The target was the type III secretion system (T3SS) SseB-like protein from Kribbella.

Target sequence: MSEYLVAPMEEPDWVVSAEELAAALRERWPLARVGLGAVEGSSMLLEALIPLQPAPRELGVALSGTGQAVTLEPADLEAAAEFAVWFAGTLLPGRGIHLIEPGSMRSVEIVAGVSADEVRAGLT

Starting nanobody, numbered sequentially rather than by an antibody scheme: QVQLQESGGGLVQPGGSLRLSCAASGSLTSILAMGWYRQTPGNQRELVATIRGDGKIKYADSLKGRFTISRENAENTVYLQMNSLKPEDTAIYYCKYSNIDSPGDPAYYWGQGTQVTVSS

Folding the sequences together gives this model.
């Protein structure tokens, strides 16, 4: 199990709506457990846990308090790459974001039309 | 809280060289990029050079070949070597660090700026 980040390299002029992300997550992954964080002490606008196939794979998703970054934990690279491509295409079309491996800080830009396989290959 | 300290600016003759440095204090664990920007009066800050956490480097097209960005990982220090300086390089130079702070919040830190003046 690993952790990944989805974030811009340049300071963005956008904020992802937690409500829109929640709706999109539920549409794409009907079994996702999605919670909107708005309680005192919470720094995340949204947290979700997505069961994946084959069990017991899962993808944890957390939208940062700024709405400008997503932490993926737990995640494997395949799930992280699929999420990053879907996230960029669905919520941030035409915007610059990267899938980032913490520690090494290796990253792959999520360009229009890129496949999850191409993104995964960029971090192997 | 991260604080950035630039040094190395000053007055230099055309054709001369300067080396700027920017050191970050505080804990930086997820540095996305470090870089240099410059600003002249009445204009917005413009990119000079960046180096990403993975080492990928980008320069403004107009500055290729004269400026070199580098980093020292152990001290979170970024450098800008400026050669063949021209009067049009006169500006305030700012370092910028882009980081993911805990717990996953993007953060952008700017230095206070250092003046570079190129004149005879």
């Amino acid at each position: 199990m690993s952790e990944y980040l989805v974030a811009p390299m340049e300071e963005p002029d956008w904020v992802v709506s937690a409500e829109e992300l929640a709706a999109a997550l539920r549409e794409r992954w009907p079994l996702a457990r999605v919670g909107l964080g708005a309680v005192e002490g919470s720094s995340m606008l949204l947290e979700a846990l997505i069961p994946l196939q084959p069990a017991p794979r899962e993808l944890g998703v957390a939208l940062s308090g700024t709405g400008q970054a997503v932490t993926l934990e737990p995640a494997d690279l395949e799930a992280a790459a699929e999420f990053a491509v879907w996230f960029a295409g669905t919520l941030l079309p035409g915007r610059g974001i990267h899938l980032i491996e913490p520690g090494s800080m290796r990253s792959v830009e999520i360009v229009a039309g890129v496949s999850a396989d191409e993104v995964r290959a960029g971090l192997t | 809280q991260v604080q950035l300290q630039e040094s190395g600016g000053g007055l230099v003759q055309p054709g001369g060289s300067l080396r700027l440095s920017c050191a970050a204090s505080g804990s930086l664990t997820s540095i996305l990029a470090m870089g240099w920007y410059r600003q002249t009066p009445g204009n917005q800050r413009e990119l000079v050079a960046t180096i990403r956490g993975d080492g990928k480097i980008k320069y403004a097209d107009s500055l290729k070949g004269r400026f070199t960005i580098s980093r020292e990982n152990a001290e979170n220090t970024v450098y800008l070597q400026m050669n063949s300086l021209k009067p049009e390089d006169t500006a305030i130079y700012y370092c910028k660090y882009s980081n993911i702070d805990s717990p996953g919040d993007p953060a952008y830190y700017w230095g206070q700026g250092t003046q570079v003046t190129v004149s005879s």

All structures and changes in binding described here were computed from predicted interfaces, not measured.

## Mutant 1: P103N, D105H

Together, the CDR3 changes P103N and D105H were predicted to be deleterious. In the starting design, which remained the current lead, P103 grazed target S43 and M44, and D105 hydrogen-bonded to the backbone of target G65. The mutant could not be placed reliably, but losing a rigid proline and a carboxylate may have unsettled the loop.

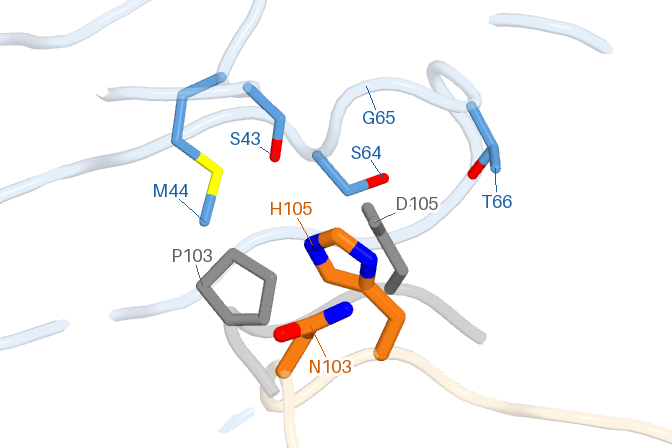
D105H and P103N beside target S43, M44 and S64 to T66, with old side chains gray, new ones orange and target residues blue. The close-ups each come from a single predicted structure, whose polar contacts are dashed; the description keeps to bonds found in a majority of the models.

## Mutant 2: S30M, Y108N

Predicted affinity was lower with S30M in CDR1 and Y108N in CDR3. S30 had only brushed target M105, whereas Y108 had rested against target E10, E11 and P12. No dependable structure emerged, although a small asparagine would plausibly cover less of that loop than an aromatic ring.

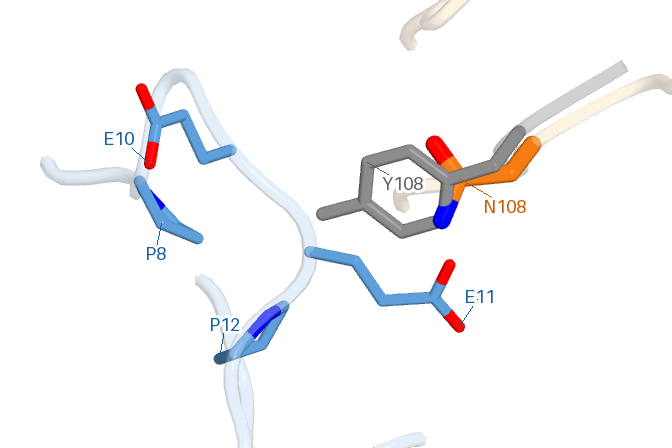
Y108N beside target P8, E10, E11 and P12.

## Mutant 3: R52K, S98V

R52K in CDR2 and S98V in CDR3 gave much higher predicted affinity, and both were carried into the current lead. K52 kept the arginine's hydrogen bond to target S107 and added packing against target M9, which V98, like the serine, only skimmed.

Binder P106 lost contact with target A69, but binder K96 gained a hydrogen bond to the target M9 backbone and salt bridges to target E10 and E11. This charge pairing may explain the gain, which could not be assigned to either change alone.

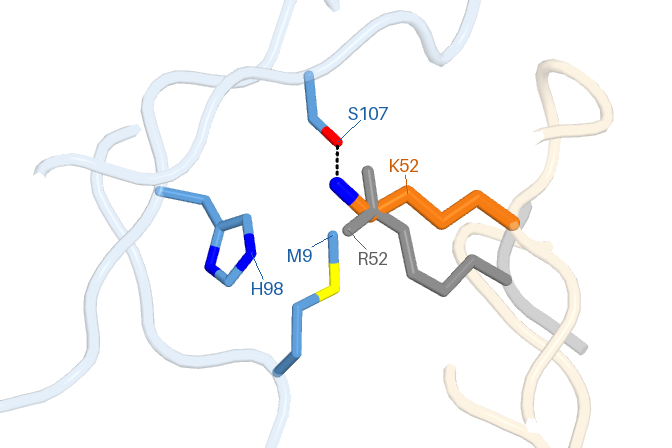
R52K beside target M9, H98 and S107.

## Mutant 4: K56H, V98P

K56H in CDR2, paired with V98P, was predicted to be strongly deleterious. K56 had donated a hydrogen bond to the backbone of target S107, which a shorter histidine might not reach. Proline, lacking a backbone NH, might also have distorted CDR3. The mutant's placement was too uncertain to check either idea.

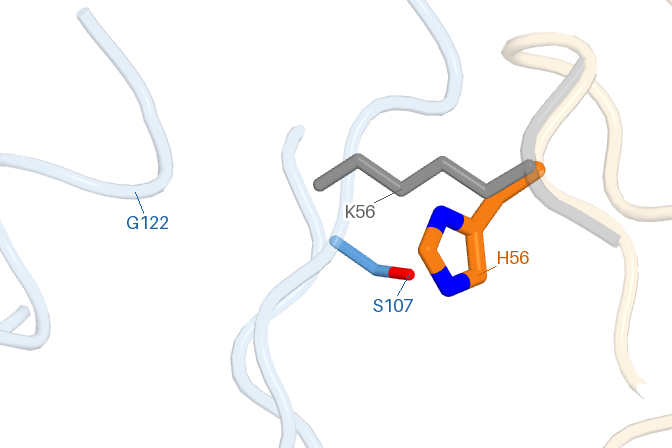
K56H overlaid on the current lead's pose, with target S107 and G122.

## Mutant 5: K56L, V98P

With K56L and V98P, predicted affinity was much lower, and the binding geometry was again unresolved. A leucine side chain could not replace the lysine's hydrogen bond to target S107. Because this mutant and the previous one shared V98P, however, the proline alone might have accounted for both losses.

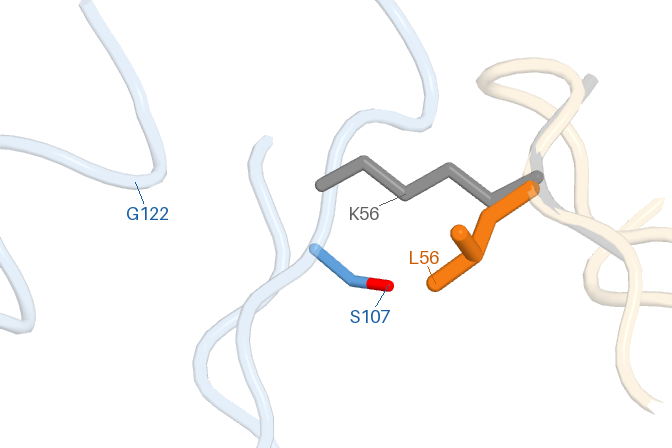
K56L overlaid on the current lead's pose, with target S107 and G122.

## Mutant 6: D54Y, D105S

D54Y in CDR2 and D105S lowered predicted affinity sharply. Y54 still lay against target R106, but without a negative charge to complement it. D105 had hydrogen-bonded to target S64 and T66, whereas the serine made only glancing contact with target S64 and A69. Those two hydroxyl donors were probably better served by a carboxylate.

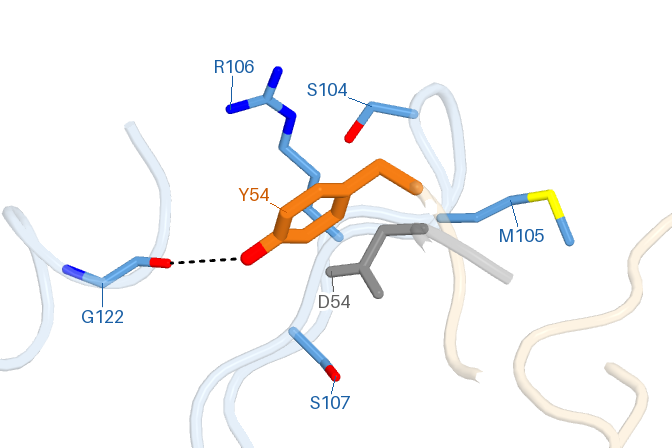
D54Y beside target M105, R106 and S107.

## Mutant 7: A33Q, Y108R

A33Q in CDR1 and Y108R were jointly predicted to be neutral and were not kept. Q33 pressed against target M9, which alanine had hardly reached. R108 gave up packing on target M9 and P12, but hydrogen-bonded to the backbone of both P8 and M9 and stayed against E10 and E11. A long, positive hydrogen-bond donor seemed a workable substitute beside this acidic loop.

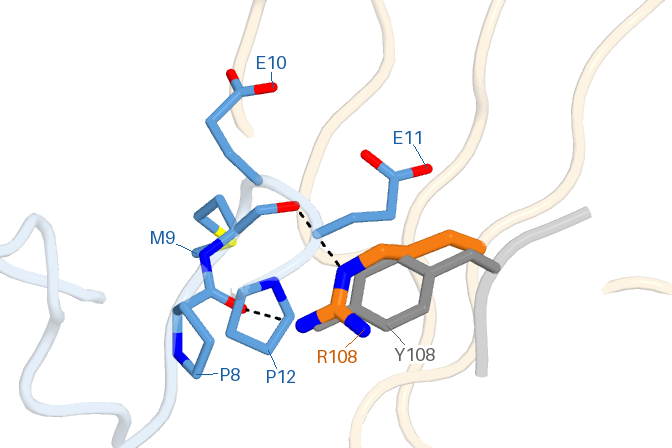
Y108R beside target residues P8 to P12.

## Mutant 8: K52R, P106L

The reversion K52R, combined with P106L in CDR3, left predicted affinity about the same, and the current lead stood. R52 lost the packing on target M9 but bonded to both the side chain and backbone of target S107. L106 kept the proline's contact with target A7 and also reached L5. The changes may each have mattered little, or may have offset one another.

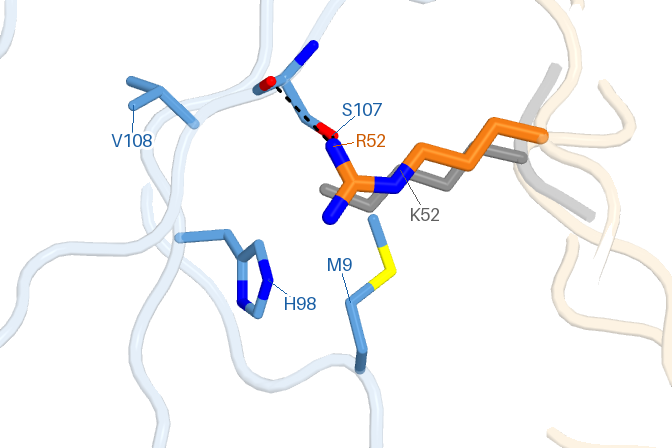
K52R beside target M9, H98, S107 and V108.

## Mutant 9: D54Q, I100V

D54Q with the CDR3 change I100V was predicted to be deleterious. Q54 remained against target R106 but carried no charge. Binder I100 had spanned target L5 and M105, whereas valine, one carbon smaller, reached only L5. Either loss might have outweighed a new hydrogen bond from binder K52 to target H98.

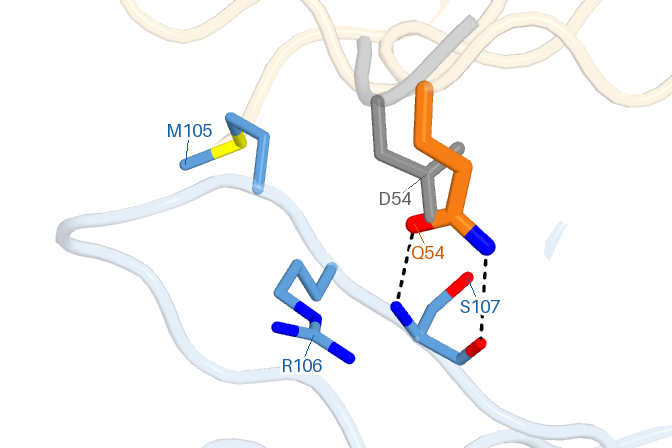
D54Q beside target M105, R106 and S107.

## Mutant 10: L32G, K56F, D105E, Y108S

Predicted affinity was far lower for L32G, K56F, D105E and Y108S together. In CDR1, L32 had packed against target M9 and I100, while the other three residues had supplied hydrogen bonds to target S107, S64, T66 and P8. No trustworthy complex was obtained, perhaps because several anchors were disturbed at once.

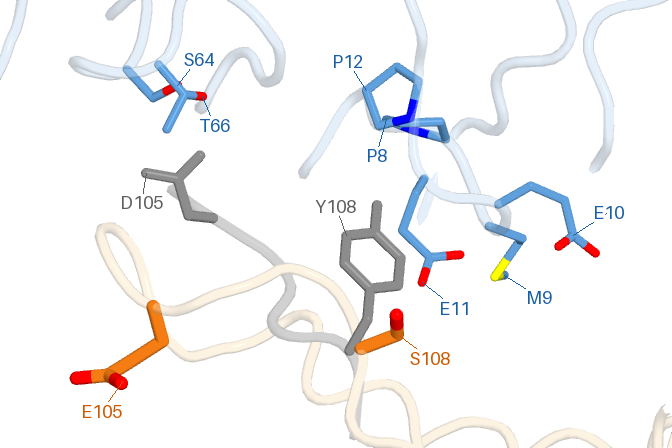
Y108S and D105E overlaid on the current lead's pose, with target P8 to P12, S64 and T66.

## Mutant 11: S30I, K52Y, K56N, P106F

The combination of S30I, K52Y, K56N and P106F was predicted to be highly deleterious. Both lysines had hydrogen-bonded to target S107, and P106 had sat against target A7. Removing those donors while adding two bulky rings may have spoiled the fit, but the new contacts could not be established.

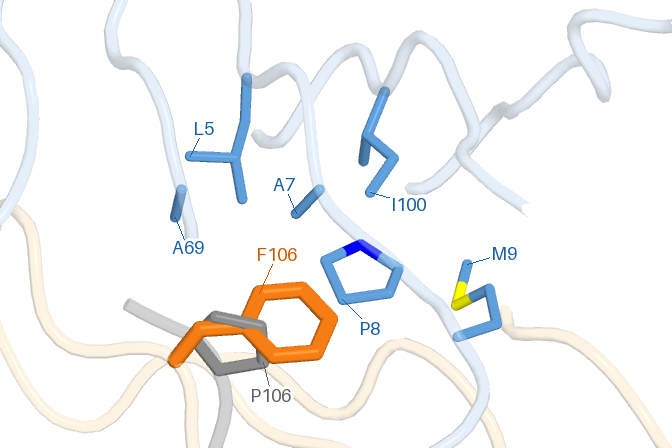
P106F beside target L5, A7, P8, M9, A69 and I100.

## Mutant 12: S30N, D54E, D101L, P103T

S30N, D54E, D101L and P103T were collectively predicted to be beneficial, and this mutant became the current lead. N30 packed against target M105 more fully than serine had, and E54 kept a negative charge beside target R106 on a longer side chain. In CDR3, position 101 made no lasting contact before or after, and T103 only grazed target M44. Binder Y108 gained a hydrogen bond to the target E10 backbone, so several small adjustments may have added up.

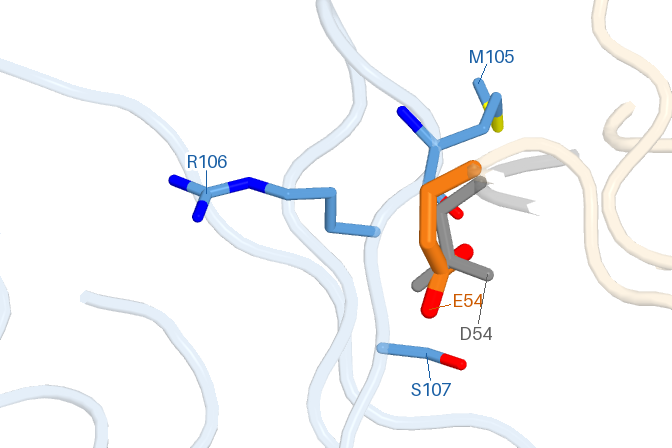
D54E beside target M105, R106 and S107.

## Mutant 13: G53V, P106L

Predicted affinity was higher with G53V in CDR2 and P106L, and both joined the current lead. Where glycine had made no stable contact, V53 met target M105. L106 packed against target A7, M9 and I100, in place of the proline's A7 and P8. Binder L32 also reached target M105, framework Y37 met target E10, and E54 bonded to the target S107 backbone, although Y108 lost its bond to target E10.

Fuller burial of nonpolar surface was a likely explanation. Since P106L had also appeared in a neutral pair, its own contribution remained uncertain.

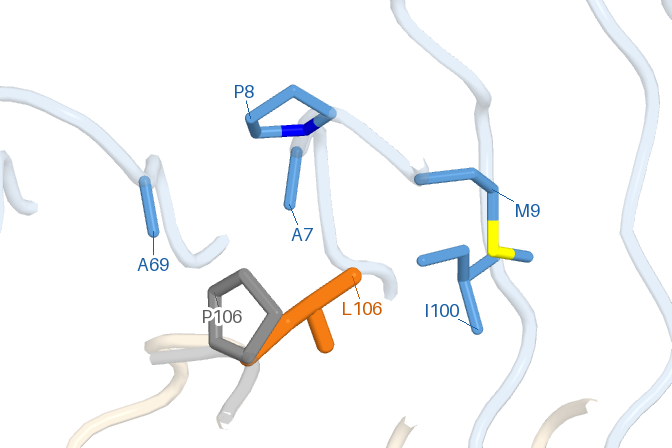
P106L beside target A7, P8, M9, A69 and I100.

## Mutant 14: D105E, Y108F

D105E and Y108F made predicted affinity much lower. E105 preserved the hydrogen bonds to target S64 and T66. F108 still covered target M9 to E11, but lost the P12 contact and the hydrogen bond to the P8 backbone. Binder N30 and V53 also came away from target M105. The missing tyrosine hydroxyl was a plausible cause, though the longer glutamate could also have shifted the binder.

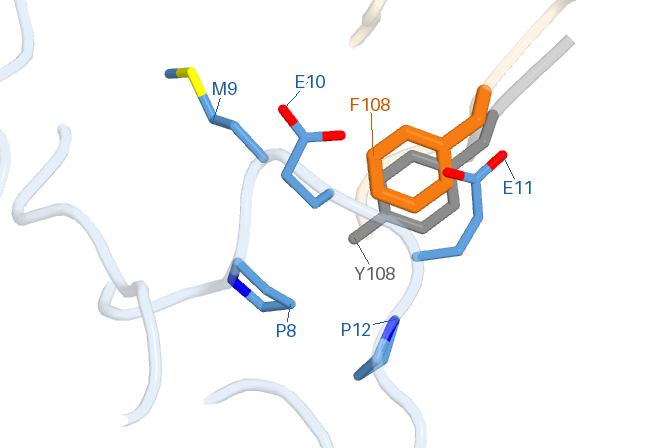
Y108F beside target residues P8 to P12.

## Mutant 15: V53I, G104M, D105E, Y108R

As a set, V53I, G104M, D105E and Y108R were predicted to be deleterious. I53 stayed on target M105, M104 in CDR3 gained packing against target E3, L5 and P102, and R108 again bonded to the target P8 and M9 backbone. This time, however, E105 formed no hydrogen bonds to target S64 and T66, a loss that the added packing apparently did not repay.

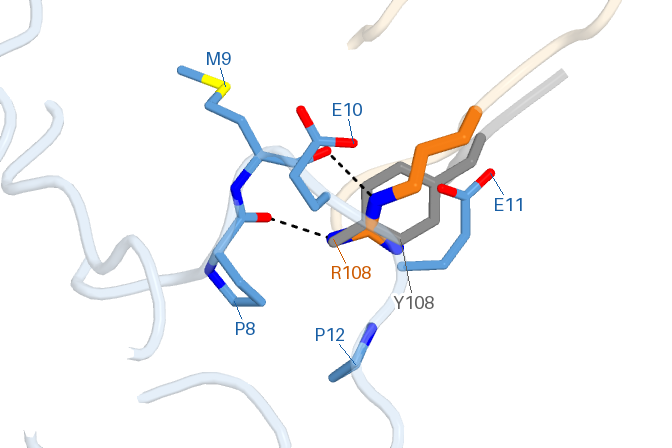
Y108R beside target P8, M9, E10, E11 and P12.

## Mutant 16: K52T, V98I

K52T with V98I was predicted to be neutral, and neither was retained. The short threonine lost the lysine's hydrogen bonds to target S107, and binder E54 lost its own. Meanwhile, I98 packed against target M9, which valine had only skimmed. Either this packing compensated, or those bonds contributed little.

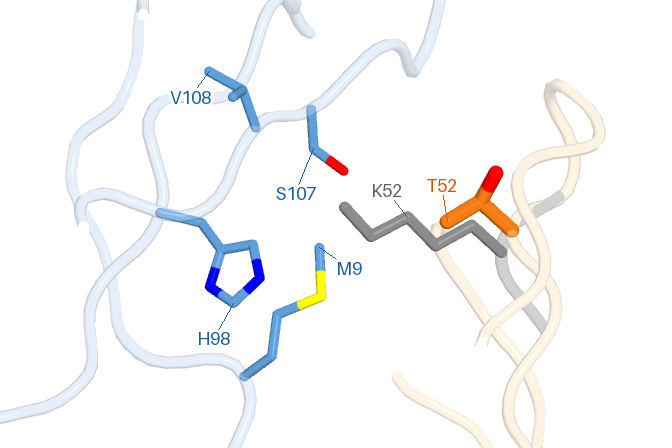
K52T beside target M9, H98, S107 and V108.

## Mutant 17: A33L, E54D

Predicted affinity was essentially unchanged by A33L and E54D, so the current lead stood. D54 maintained the glutamate's contacts with target R106 and S107, suggesting that either acid could serve. L33 added packing against target M9, but binder N30 and V53 lost theirs against target M105, possibly an even exchange.

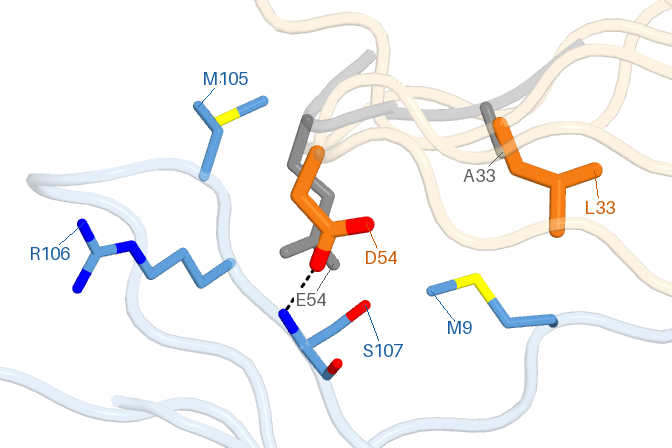
E54D and A33L beside target M9, M105, R106 and S107.

## Mutant 18: L32H, E54R, G104H, Y108M

L32H, E54R, G104H and Y108M resulted in far lower predicted affinity. L32 had nestled among target M9, I100 and M105, a nonpolar setting probably ill suited to histidine. R54 might have repelled target R106, and methionine could not reproduce the tyrosine's hydrogen bond to target P8. Without a reliable structure, these explanations remained conjecture.

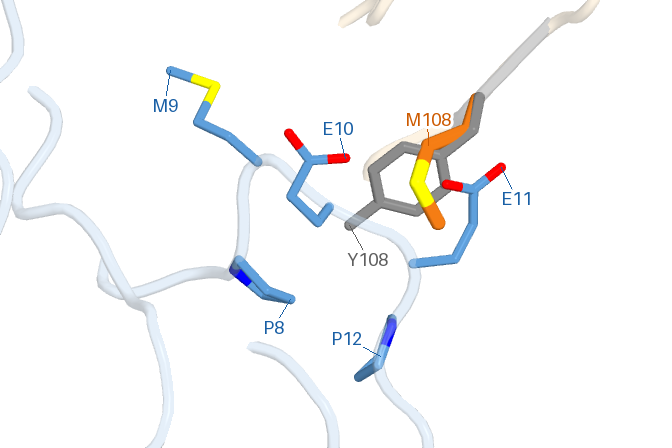
Y108M overlaid on the current lead's pose, with target P8 to P12.

## The final design and the target's preferences

The best design overall was mutant 13, which carried S30N, R52K, G53V, D54E, S98V, D101L, P103T and P106L. Its interface was modelled with confidence, and its predicted affinity was much higher than that of the starting nanobody.

Final sequence: QVQLQESGGGLVQPGGSLRLSCAASGSLTNILAMGWYRQTPGNQRELVATIKVEGKIKYADSLKGRFTISRENAENTVYLQMNSLKPEDTAIYYCKYVNILSTGDLAYYWGQGTQVTVSS

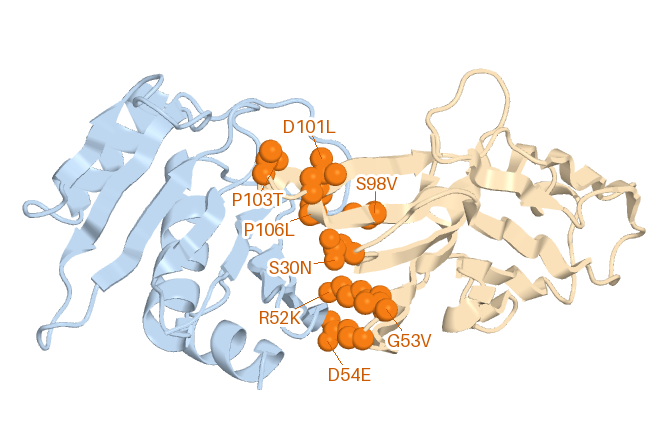
The final complex, with the target pale blue, the binder pale orange and side chains that differ from the start as orange spheres.

The predictions favored aliphatic side chains at binder positions 32, 53, 100 and 106, covering the nonpolar surface formed by target L5, A7, M9, I100 and M105, with binder N30 also meeting M105. Along the target's acidic P8 to P12 loop, they favored positive charge and hydrogen-bond donors: K96 for salt bridges, framework Y37 and W110, and a residue at 108 that both packed and bonded to the backbone. Tyrosine filled that role, and arginine appeared tolerable.

Along the target strand from R106 to E109, the preferred binder offered an acid at 54 beside R106, K56 bonded to the S107 backbone, and K58 paired with E109. Binder K52 also bonded to S107 but seemed more replaceable. Aspartate was favored at binder position 105, facing target S64 and T66, as was valine or isoleucine at 98, near target M9.

The predictions disfavored mutants with proline at 98, valine at 100, a nonacidic residue at 54, or phenylalanine, methionine or a short polar residue at 108, as well as every mutant that replaced L32, K56 or D105. Because each change was made alongside others, these preferences were inferred from patterns across mutants.